# Changes to a minibinder against a Chryseobacterium lipocalin-like protein

The starting design was a 63-residue minibinder that laid its first helix across the strands of its target, a lipocalin-like domain-containing protein from the Chryseobacterium group. All structures and outcomes described here were computed predictions, not measurements.

Target: MKKIILPCISLLLLSCNSDNEEIQSENNLIGKWKMANTIVISGTDKTTVLKEYLPDDCKQKSSYEYTTGNKYITNDYNMINSECVLKSSTRDYIYNQTDKTLKVENITANILELSKSNFVLLAPDNYDYNSDGVQDYLKYIFVK

Starting binder: MDPKDQRFRVGGVEYSAPDLHFILSEMAFDQPVELDVDPDDPQPSREQFERLARQFGIRAEPV

Predicted structure:
Amino acid sequence: MKKIILPCISLLLLSCNSDNEEIQSENNLIGKWKMANTIVISGTDKTTVLKEYLPDDCKQKSSYEYTTGNKYITNDYNMINSECVLKSSTRDYIYNQTDKTLKVENITANILELSKSNFVLLAPDNYDYNSDGVQDYLKYIFVK
Amino acid sequence: MDPKDQRFRVGGVEYSAPDLHFILSEMAFDQPVELDVDPDDPQPSREQFERLARQFGIRAEPV
């Protein structure tokens, strides 16, 4: 004789948890992000990984901030002529949560993931990294 | 020579053309790097690539 605890109730609870994400969809974009990785994605299929660029010690000092006032603030460090050089900028951004897009100036990137700790963008990069005649994409992986 | 196979020296470091383009794209994160390329051959010439590098104050010498 089996004591049956209603498994259907457990399934309903799992479904409810999924729905709560929309109610709790705070603007996770707000705050300061660090670059974790940049990945070249084939433009032909937008999925095939062509190359991976991990940030060096200089690039790791960079920060990419989104404010509640719709400002995109970068402190971007790059090695130039053997020196770690800072370039800072402030631009307006447009976050479309429904379309999952981020627009800064004339560039629109697709948001592939946005959580409290992970932020992944796919943006066009007008270069053909694998010489297949199709310009490729950059996938940026940010962490908090 | 295939432009993709061209290498460049920047500050004593040698880069492939794709790697140097990536570096330049990272410096222009909020605007993708645009090159004036033939739509039937979307690889930049050496001269176009050197011109792009100069816009960021970089002297990229072909090797």
């Amino acid at each position: 004789m089996k004591k049956i605890i209603l498994p259907c109730i457990s399934l309903l609870l799992l479904s409810c948890n999924s729905d709560n994400e929309e109610i709790q969809s705070e603007n996770n974009l707000i705050g300061k992000w660090k670059m974790a990785n940049t990945i070249v994605i084939s433009g032909t299929d937008k999925t095939t990984v062509l190359k991976e660029y991990l940030p060096d010690d200089c690039k790791q000092k960079s920060s990419y901030e989104y404010t509640t006032g719709n400002k995109y603030i970068t402190n971007d460090y790059n090695m130039i002529n053997s020196e770690c050089v800072l370039k800072s900028s402030t631009r307006d951004y447009i976050y479309n949560q429904t379309d999952k897009t981020l627009k800064v100036e004339n560039i629109t990137a697709n948001i592939l993931e946005l959580s409290k700790s992970n932020f992944v963008l796919l943006a066009p990069d007008n270069y053909d990294y694998n010489s297949d005649g199709v310009q490729d994409y950059l996938k940026y992986i940010f962490v908090k | 020579m295939d432009p993709k196979d061209q290498r460049f020296r920047v500050g004593g470091v040698e880069y492939s053309a794709p790697d140097l383009h990536f570096i330049l794209s990272e410096m222009a994160f909020d605007q993708p790097v645009e090159l004036d390329v033939d739509p039937d051959d979307p690889q930049p010439s050496r001269e176009q690539f050197e011109r792009l590098a100069r816009q960021f104050g970089i002297r990229a010498e072909p090797v």

On that helix, F22 rested against target T38, Y53 and L138, and F29 against target Y72, Y140 and F142. Binder D19, E26 and D30 formed salt bridges with target K51, K59 and R91, respectively. Binder P42, Q43 and P44 lay along the target loop around D128. In each round, the best design so far served as the parent.

## Round 1: D19Q, E34W and I58A

Binder D19 paired with target K51 and hydrogen-bonded to Y53, E34 grazed target N126, and I58 rested on target I80. The sequence containing D19Q, E34W and I58A was predicted to bind more loosely. It could not be placed reliably, though neutralizing D19 may have cost a salt bridge. The parent was kept.

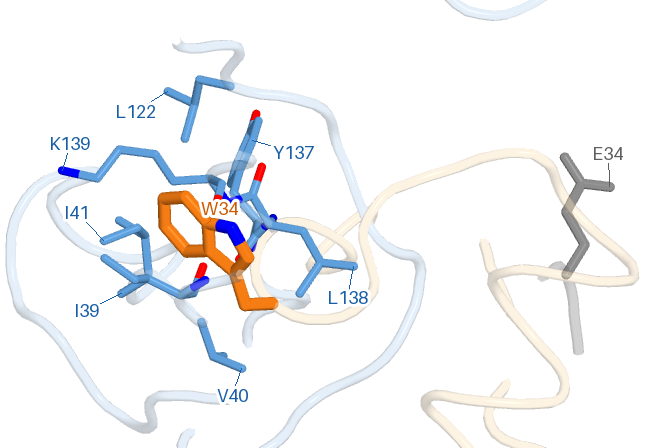
E34W overlaid on the parent's pose near target I39, V40 and Y137, with the old side chain gray, the new one orange and target residues blue. Throughout, dashed lines are the polar contacts of just the one model drawn; a bond that most other predictions lack is treated as absent in the text.

## Round 2: K4L and P18E

Binder K4 touched target S131, and P18 lay against target Y127 and Y129. The K4L/P18E variant's predicted affinity decreased, and it was dropped. Its pose was uncertain, but glutamate plausibly suited the tyrosine rings less than proline did.

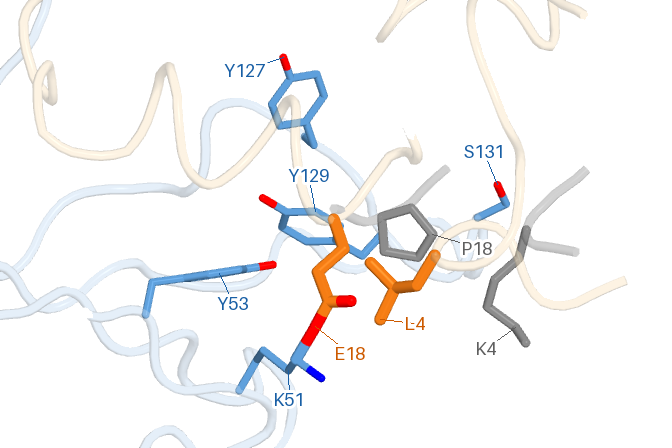
P18E and K4L with target Y127, Y129 and S131.

## Round 3: A17L and H21K

Binder A17 skimmed target Y127, while H21 leaned on that ring and hydrogen-bonded to target D125. The modelled interaction with the A17L/H21K variant suffered, so the parent stood. No dependable pose emerged; a flexible lysine may have failed to reproduce histidine's combined packing and bonding.

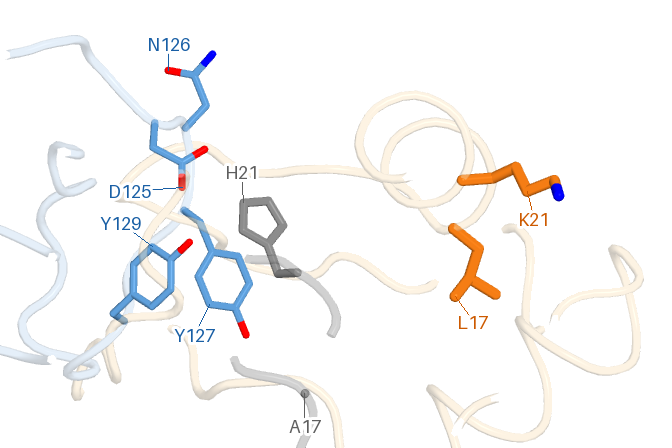
H21K and A17L overlaid on the parent's pose, with target D125 and Y127.

## Round 4: E26K, F29Y and L35A

Binder E26 paired with target K59, F29 sat among the target's aromatic residues, and L35 brushed target Y127. With E26K, F29Y and L35A, predicted binding went down against the parent, which was retained. The placement was unreliable, but repulsion between the new lysine and target K59 was one possible cause.

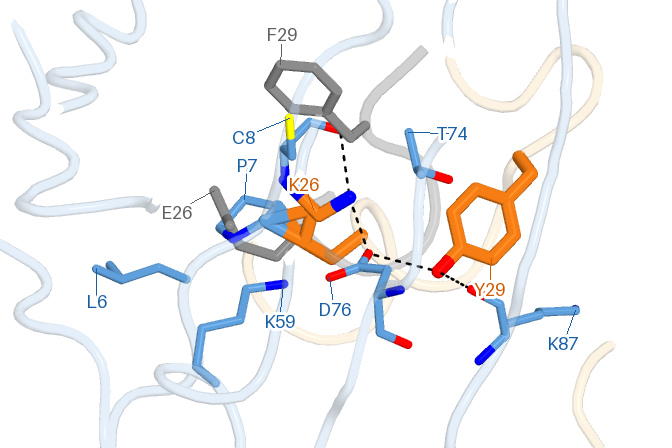
E26K and F29Y with target K59, T74, D76 and K87.

## Round 5: E34W and I58A

Binder E34 lightly touched target N126, and I58 contacted target I80. As a result of E34W and I58A, predicted affinity was lost, and the variant was set aside without a clear pose. This pair was therefore unfavorable even without round 1's D19Q, perhaps because alanine could not reach target I80.

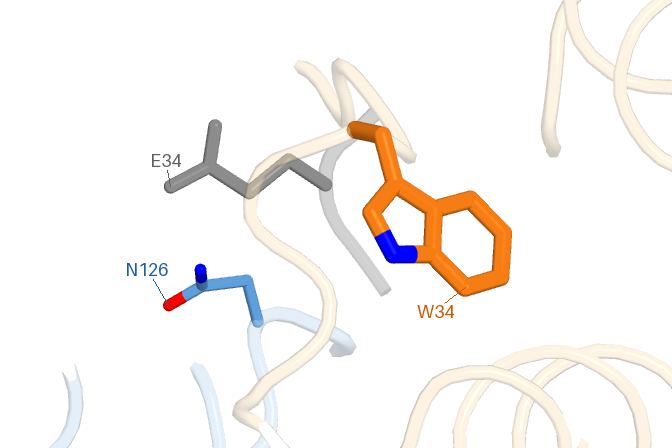
E34W overlaid on the parent's pose beside target N126.

## Round 6: D19Y and E26T

D19Y and E26T replaced the binder's partners for target K51 and K59. The computed hold on the target became looser, and the parent remained. Although the geometry was unresolved, losing both salt bridges was a likely explanation.

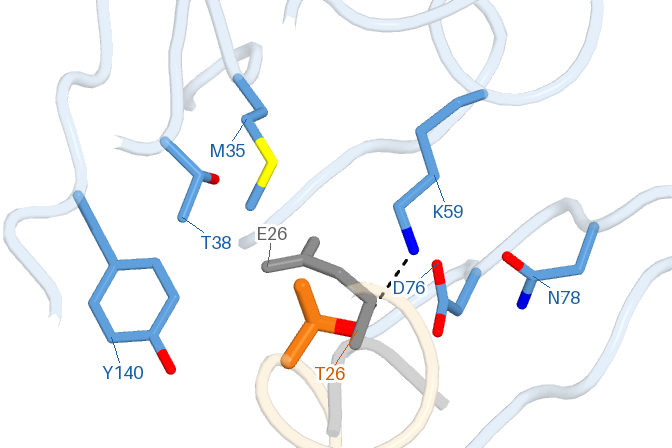
E26T with target M35, T38 and K59.

## Round 7: Q31I and P42F

Binder Q31 grazed target E105 and I107, and P42 lay against target D128 and G133. The sequence containing Q31I and P42F was predicted to bind more loosely and was discarded. Without a trustworthy pose, the contacts offered no explanation.

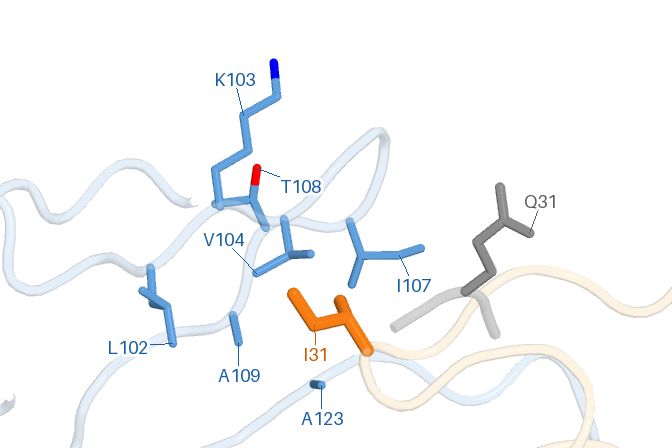
Q31I overlaid on the parent's pose, with target V104, I107 and A109.

## Round 8: S25G and F29V

Binder S25 hydrogen-bonded to target D125, and F29 met target Y72, Y140 and F142. The S25G/F29V variant's predicted affinity decreased, leaving the parent in place. Its position was uncertain, but both replacements were smaller and less suited to a helix, so packing and helix stability may have weakened.

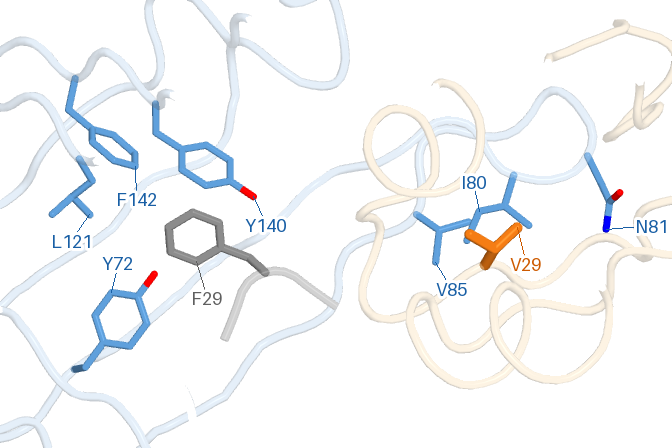
F29V overlaid on the parent's pose, with target Y72, Y140 and F142.

## Round 9: P18E, E26F and L35I

Binder P18 contacted target Y127 and Y129, E26 paired with target K59, and L35 skimmed target Y127. The modelled interaction with the P18E/E26F/L35I variant suffered, and it was dropped. No reliable pose was found; losing the proline packing or the salt bridge could have contributed.

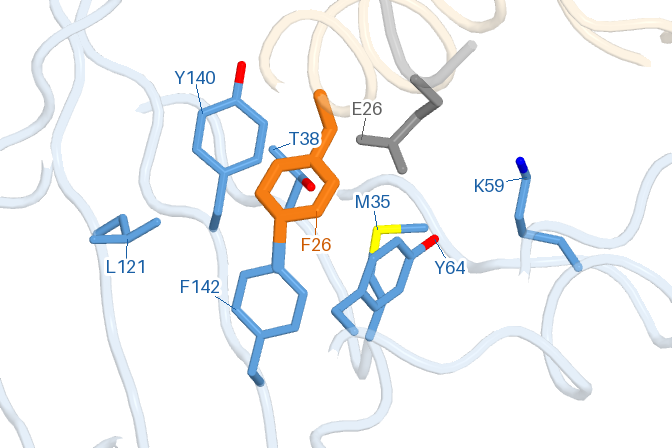
E26F with target M35, K59 and Y140.

## Round 10: D30L and P44L

Binder D30 formed a salt bridge with target R91, and P44 rested on target Y127. With D30L and P44L, predicted binding went up, and this variant became the parent.

L30 settled against target Y72 and V104, whereas L44 made no lasting contact. Binder F22, E26 and F29 gained packing with target Y129, M35 and L121, respectively. Covering a nonpolar patch with leucine was plausibly worth more than the salt bridge, although neither change was tested alone.

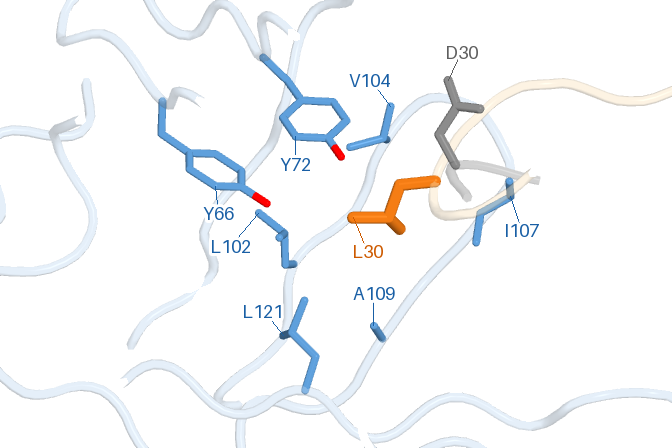
D30L with target Y72, V104 and L121.

## Round 11: D19S and M27Q

Binder D19 engaged target K51 and Y53, and M27 lay on target N78 and I80. As a result of D19S and M27Q, much predicted affinity was lost, and the parent was kept. The variant had no dependable pose. Serine lacked the charge for target K51, and glutamine probably suited the nonpolar I80 less well.

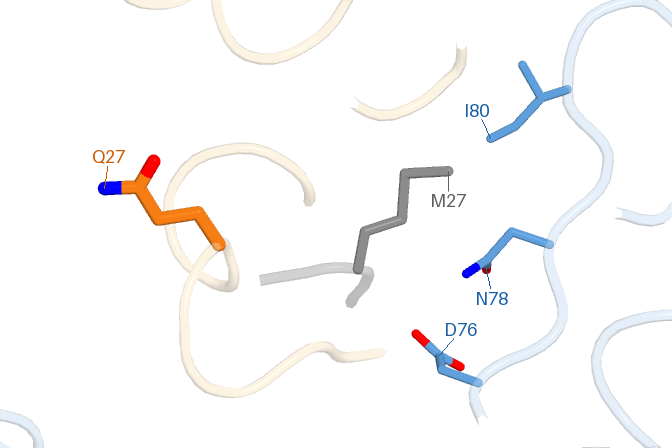
M27Q overlaid on the parent's pose, with target D76, N78 and I80.

## Round 12: E26Y and F29I

Binder E26 touched target M35, hydrogen-bonded to T38 and paired with K59, while F29 contacted target L121, Y140 and F142. E26Y and F29I made the computed hold far looser and were not retained. The placement was unclear, but removing the charge and exchanging a flat ring for a branched side chain may have disrupted the helix's fit.

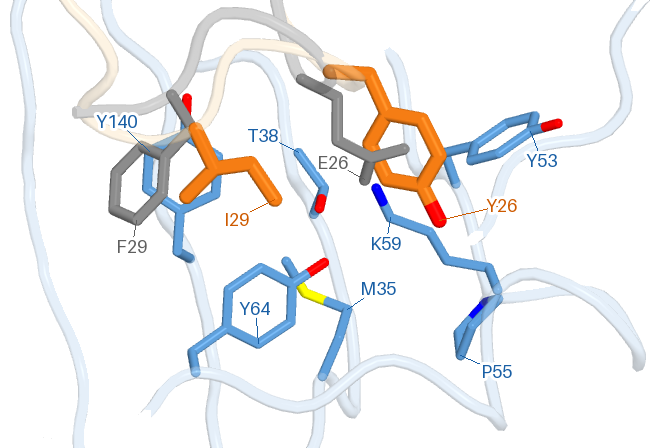
F29I and E26Y with target T38, K59 and Y140.

## Round 13: P32A and P42K

In the parent, P32 rested on target E105 and P42 on target Q135. The sequence containing P32A and P42K was predicted to bind far more tightly and became the parent.

A32 contacted target V104. K42 formed a backbone-to-backbone hydrogen bond with target D128 and lay along G133, V134 and Q135. Binder F29 exchanged target F142 for I107 and A109, and E26 shifted its packing from target M35 and K59 to Y140. Proline lacks a backbone NH and restricts the chain, so replacing it may have let the loop fit and bond better. The share of each change was unknown.

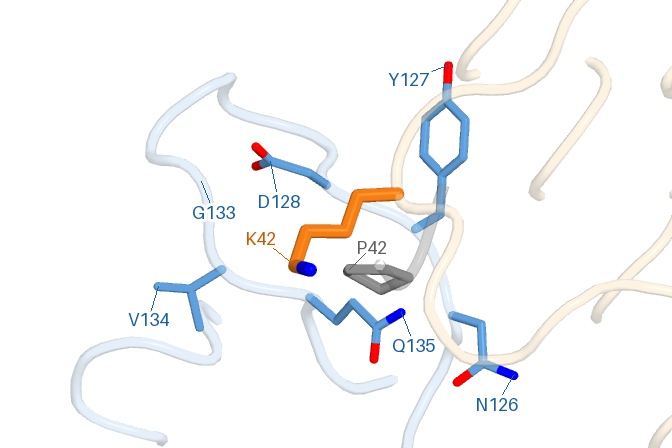
P42K with target D128, G133, V134 and Q135.

## Round 14: A17I, D41A and K42A

Binder A17 grazed target Y127, D41 brushed target N126 and Q135, and K42 engaged target D128 and G133 through Q135. The A17I/D41A/K42A variant's predicted affinity decreased sharply, so the parent stood.

I17 packed against target Y127, the A41 backbone bonded to target Q135, and M27 regained target I80. A42 kept the backbone bond to target D128 but lost the lysine's packing. This suggested that the long side chain mattered, although a penalty from the other changes could not be excluded.

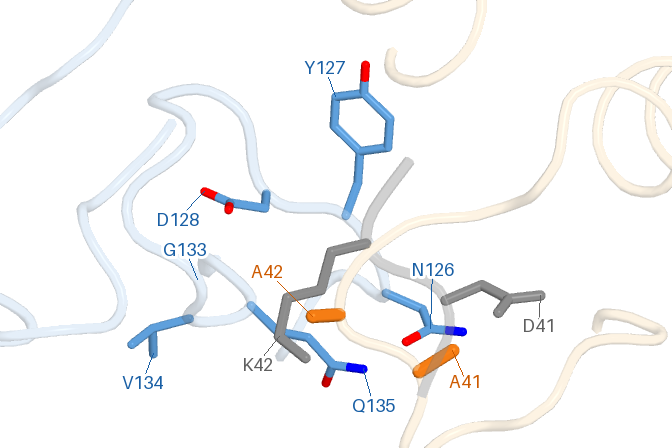
K42A and D41A with target D128, G133 and Q135.

## Round 15: I23R, D41A and Q48E

Binder I23 and Q48 had no persistent target contacts, and D41 only skimmed target N126 and Q135. The modelled interaction with the I23R/D41A/Q48E variant benefited, and all three changes were carried forward.

R23 hydrogen-bonded to the backbone of target M79, the backbones of A41 and D40 bonded to target Q135, and H21 bonded to target Y129. E48, on the second helix, made no steady contact. K42 traded packing on target Q135 for D128, while bonds from binder G11 to target S82 and from E26 to target T38 disappeared. Arginine's reach and a better-seated loop may both have helped. D41A had also featured in round 14, so it did not guarantee a gain.

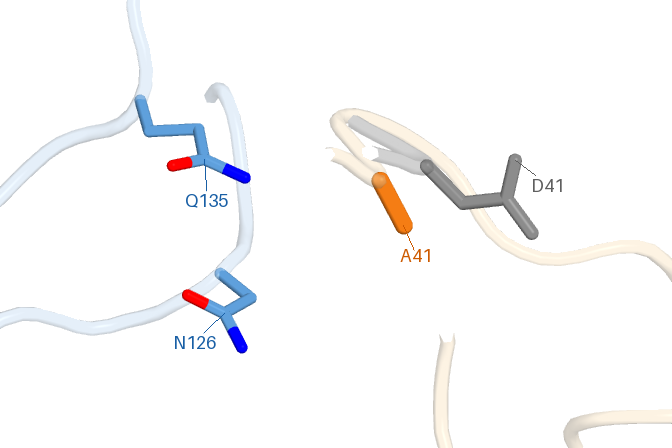
D41A with target N126 and Q135.

## Round 16: A28M, D40I and K42Y

Binder A28 grazed target I107, the D40 backbone bonded to target Q135, and K42 bonded to target D128 and G133. A28M, D40I and K42Y made the computed hold far looser, and the parent was kept.

M28 still only brushed target I107, I40 had no stable contact, and Y42 merely skimmed target N126 and Y127. Binder P39 and A41 lost their bonds to target Q135, as did H21 to target Y129. The bulky replacements probably unseated the loop, and new bonds from binder K4, G11 and A32 apparently did not compensate.

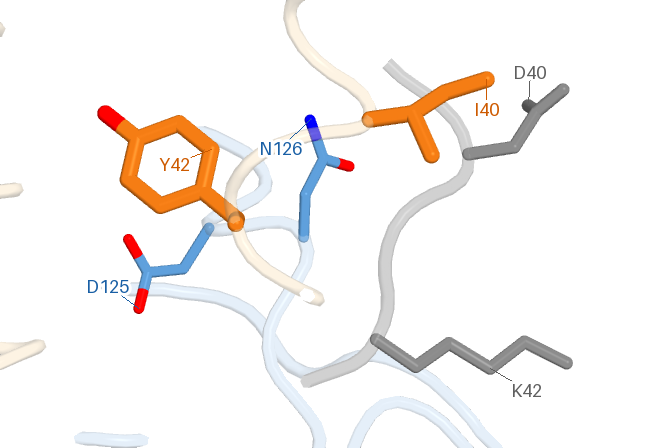
K42Y and D40I near target D125 and N126, with the parent overlaid on the variant's pose.

## The final design and what the predictions favored

The best design came from round 15 and was predicted to bind far better than the start, with a confidently modelled interface. It carried I23R, D30L, P32A, D41A, P42K, P44L and Q48E.

Final binder: MDPKDQRFRVGGVEYSAPDLHFRLSEMAFLQAVELDVDPDAKQLSREEFERLARQFGIRAEPV

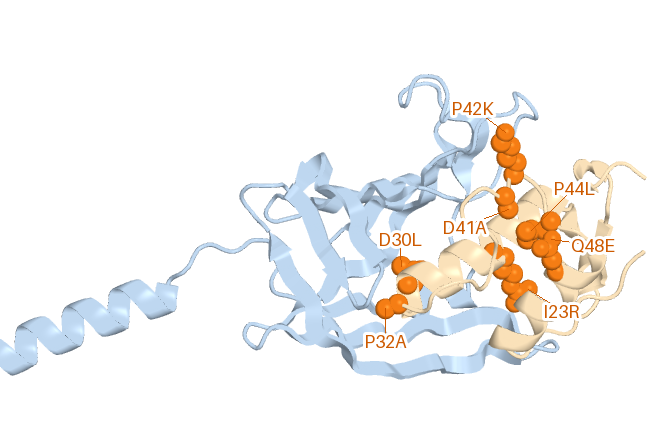
The final complex, with the target pale blue, the binder pale orange and side chains that differ from the start as orange spheres.

The predictions favored a helix presenting nonpolar side chains to the target's strands: F22 against target Y53 and L138, F29 against target I107, L121 and Y140, and L30 against target M35, Y64 and F142. Around these, they favored acidic residues at binder positions 19 and 26 for target K51 and K59, P18 and H21 against target Y127, and hydrogen-bond donors at 21 and 25 for target D125.

Beyond the helix, they favored a small residue at binder position 32, a backbone at 39 to 41 able to bond to target Q135, and lysine at 42 beside target D128 and G133. The changes to avoid were those that removed the acid at 19 or 26, replaced P18 or F29, or put alanine or an aromatic residue at 42. Because changes always came in groups, these preferences for individual positions remained inferences.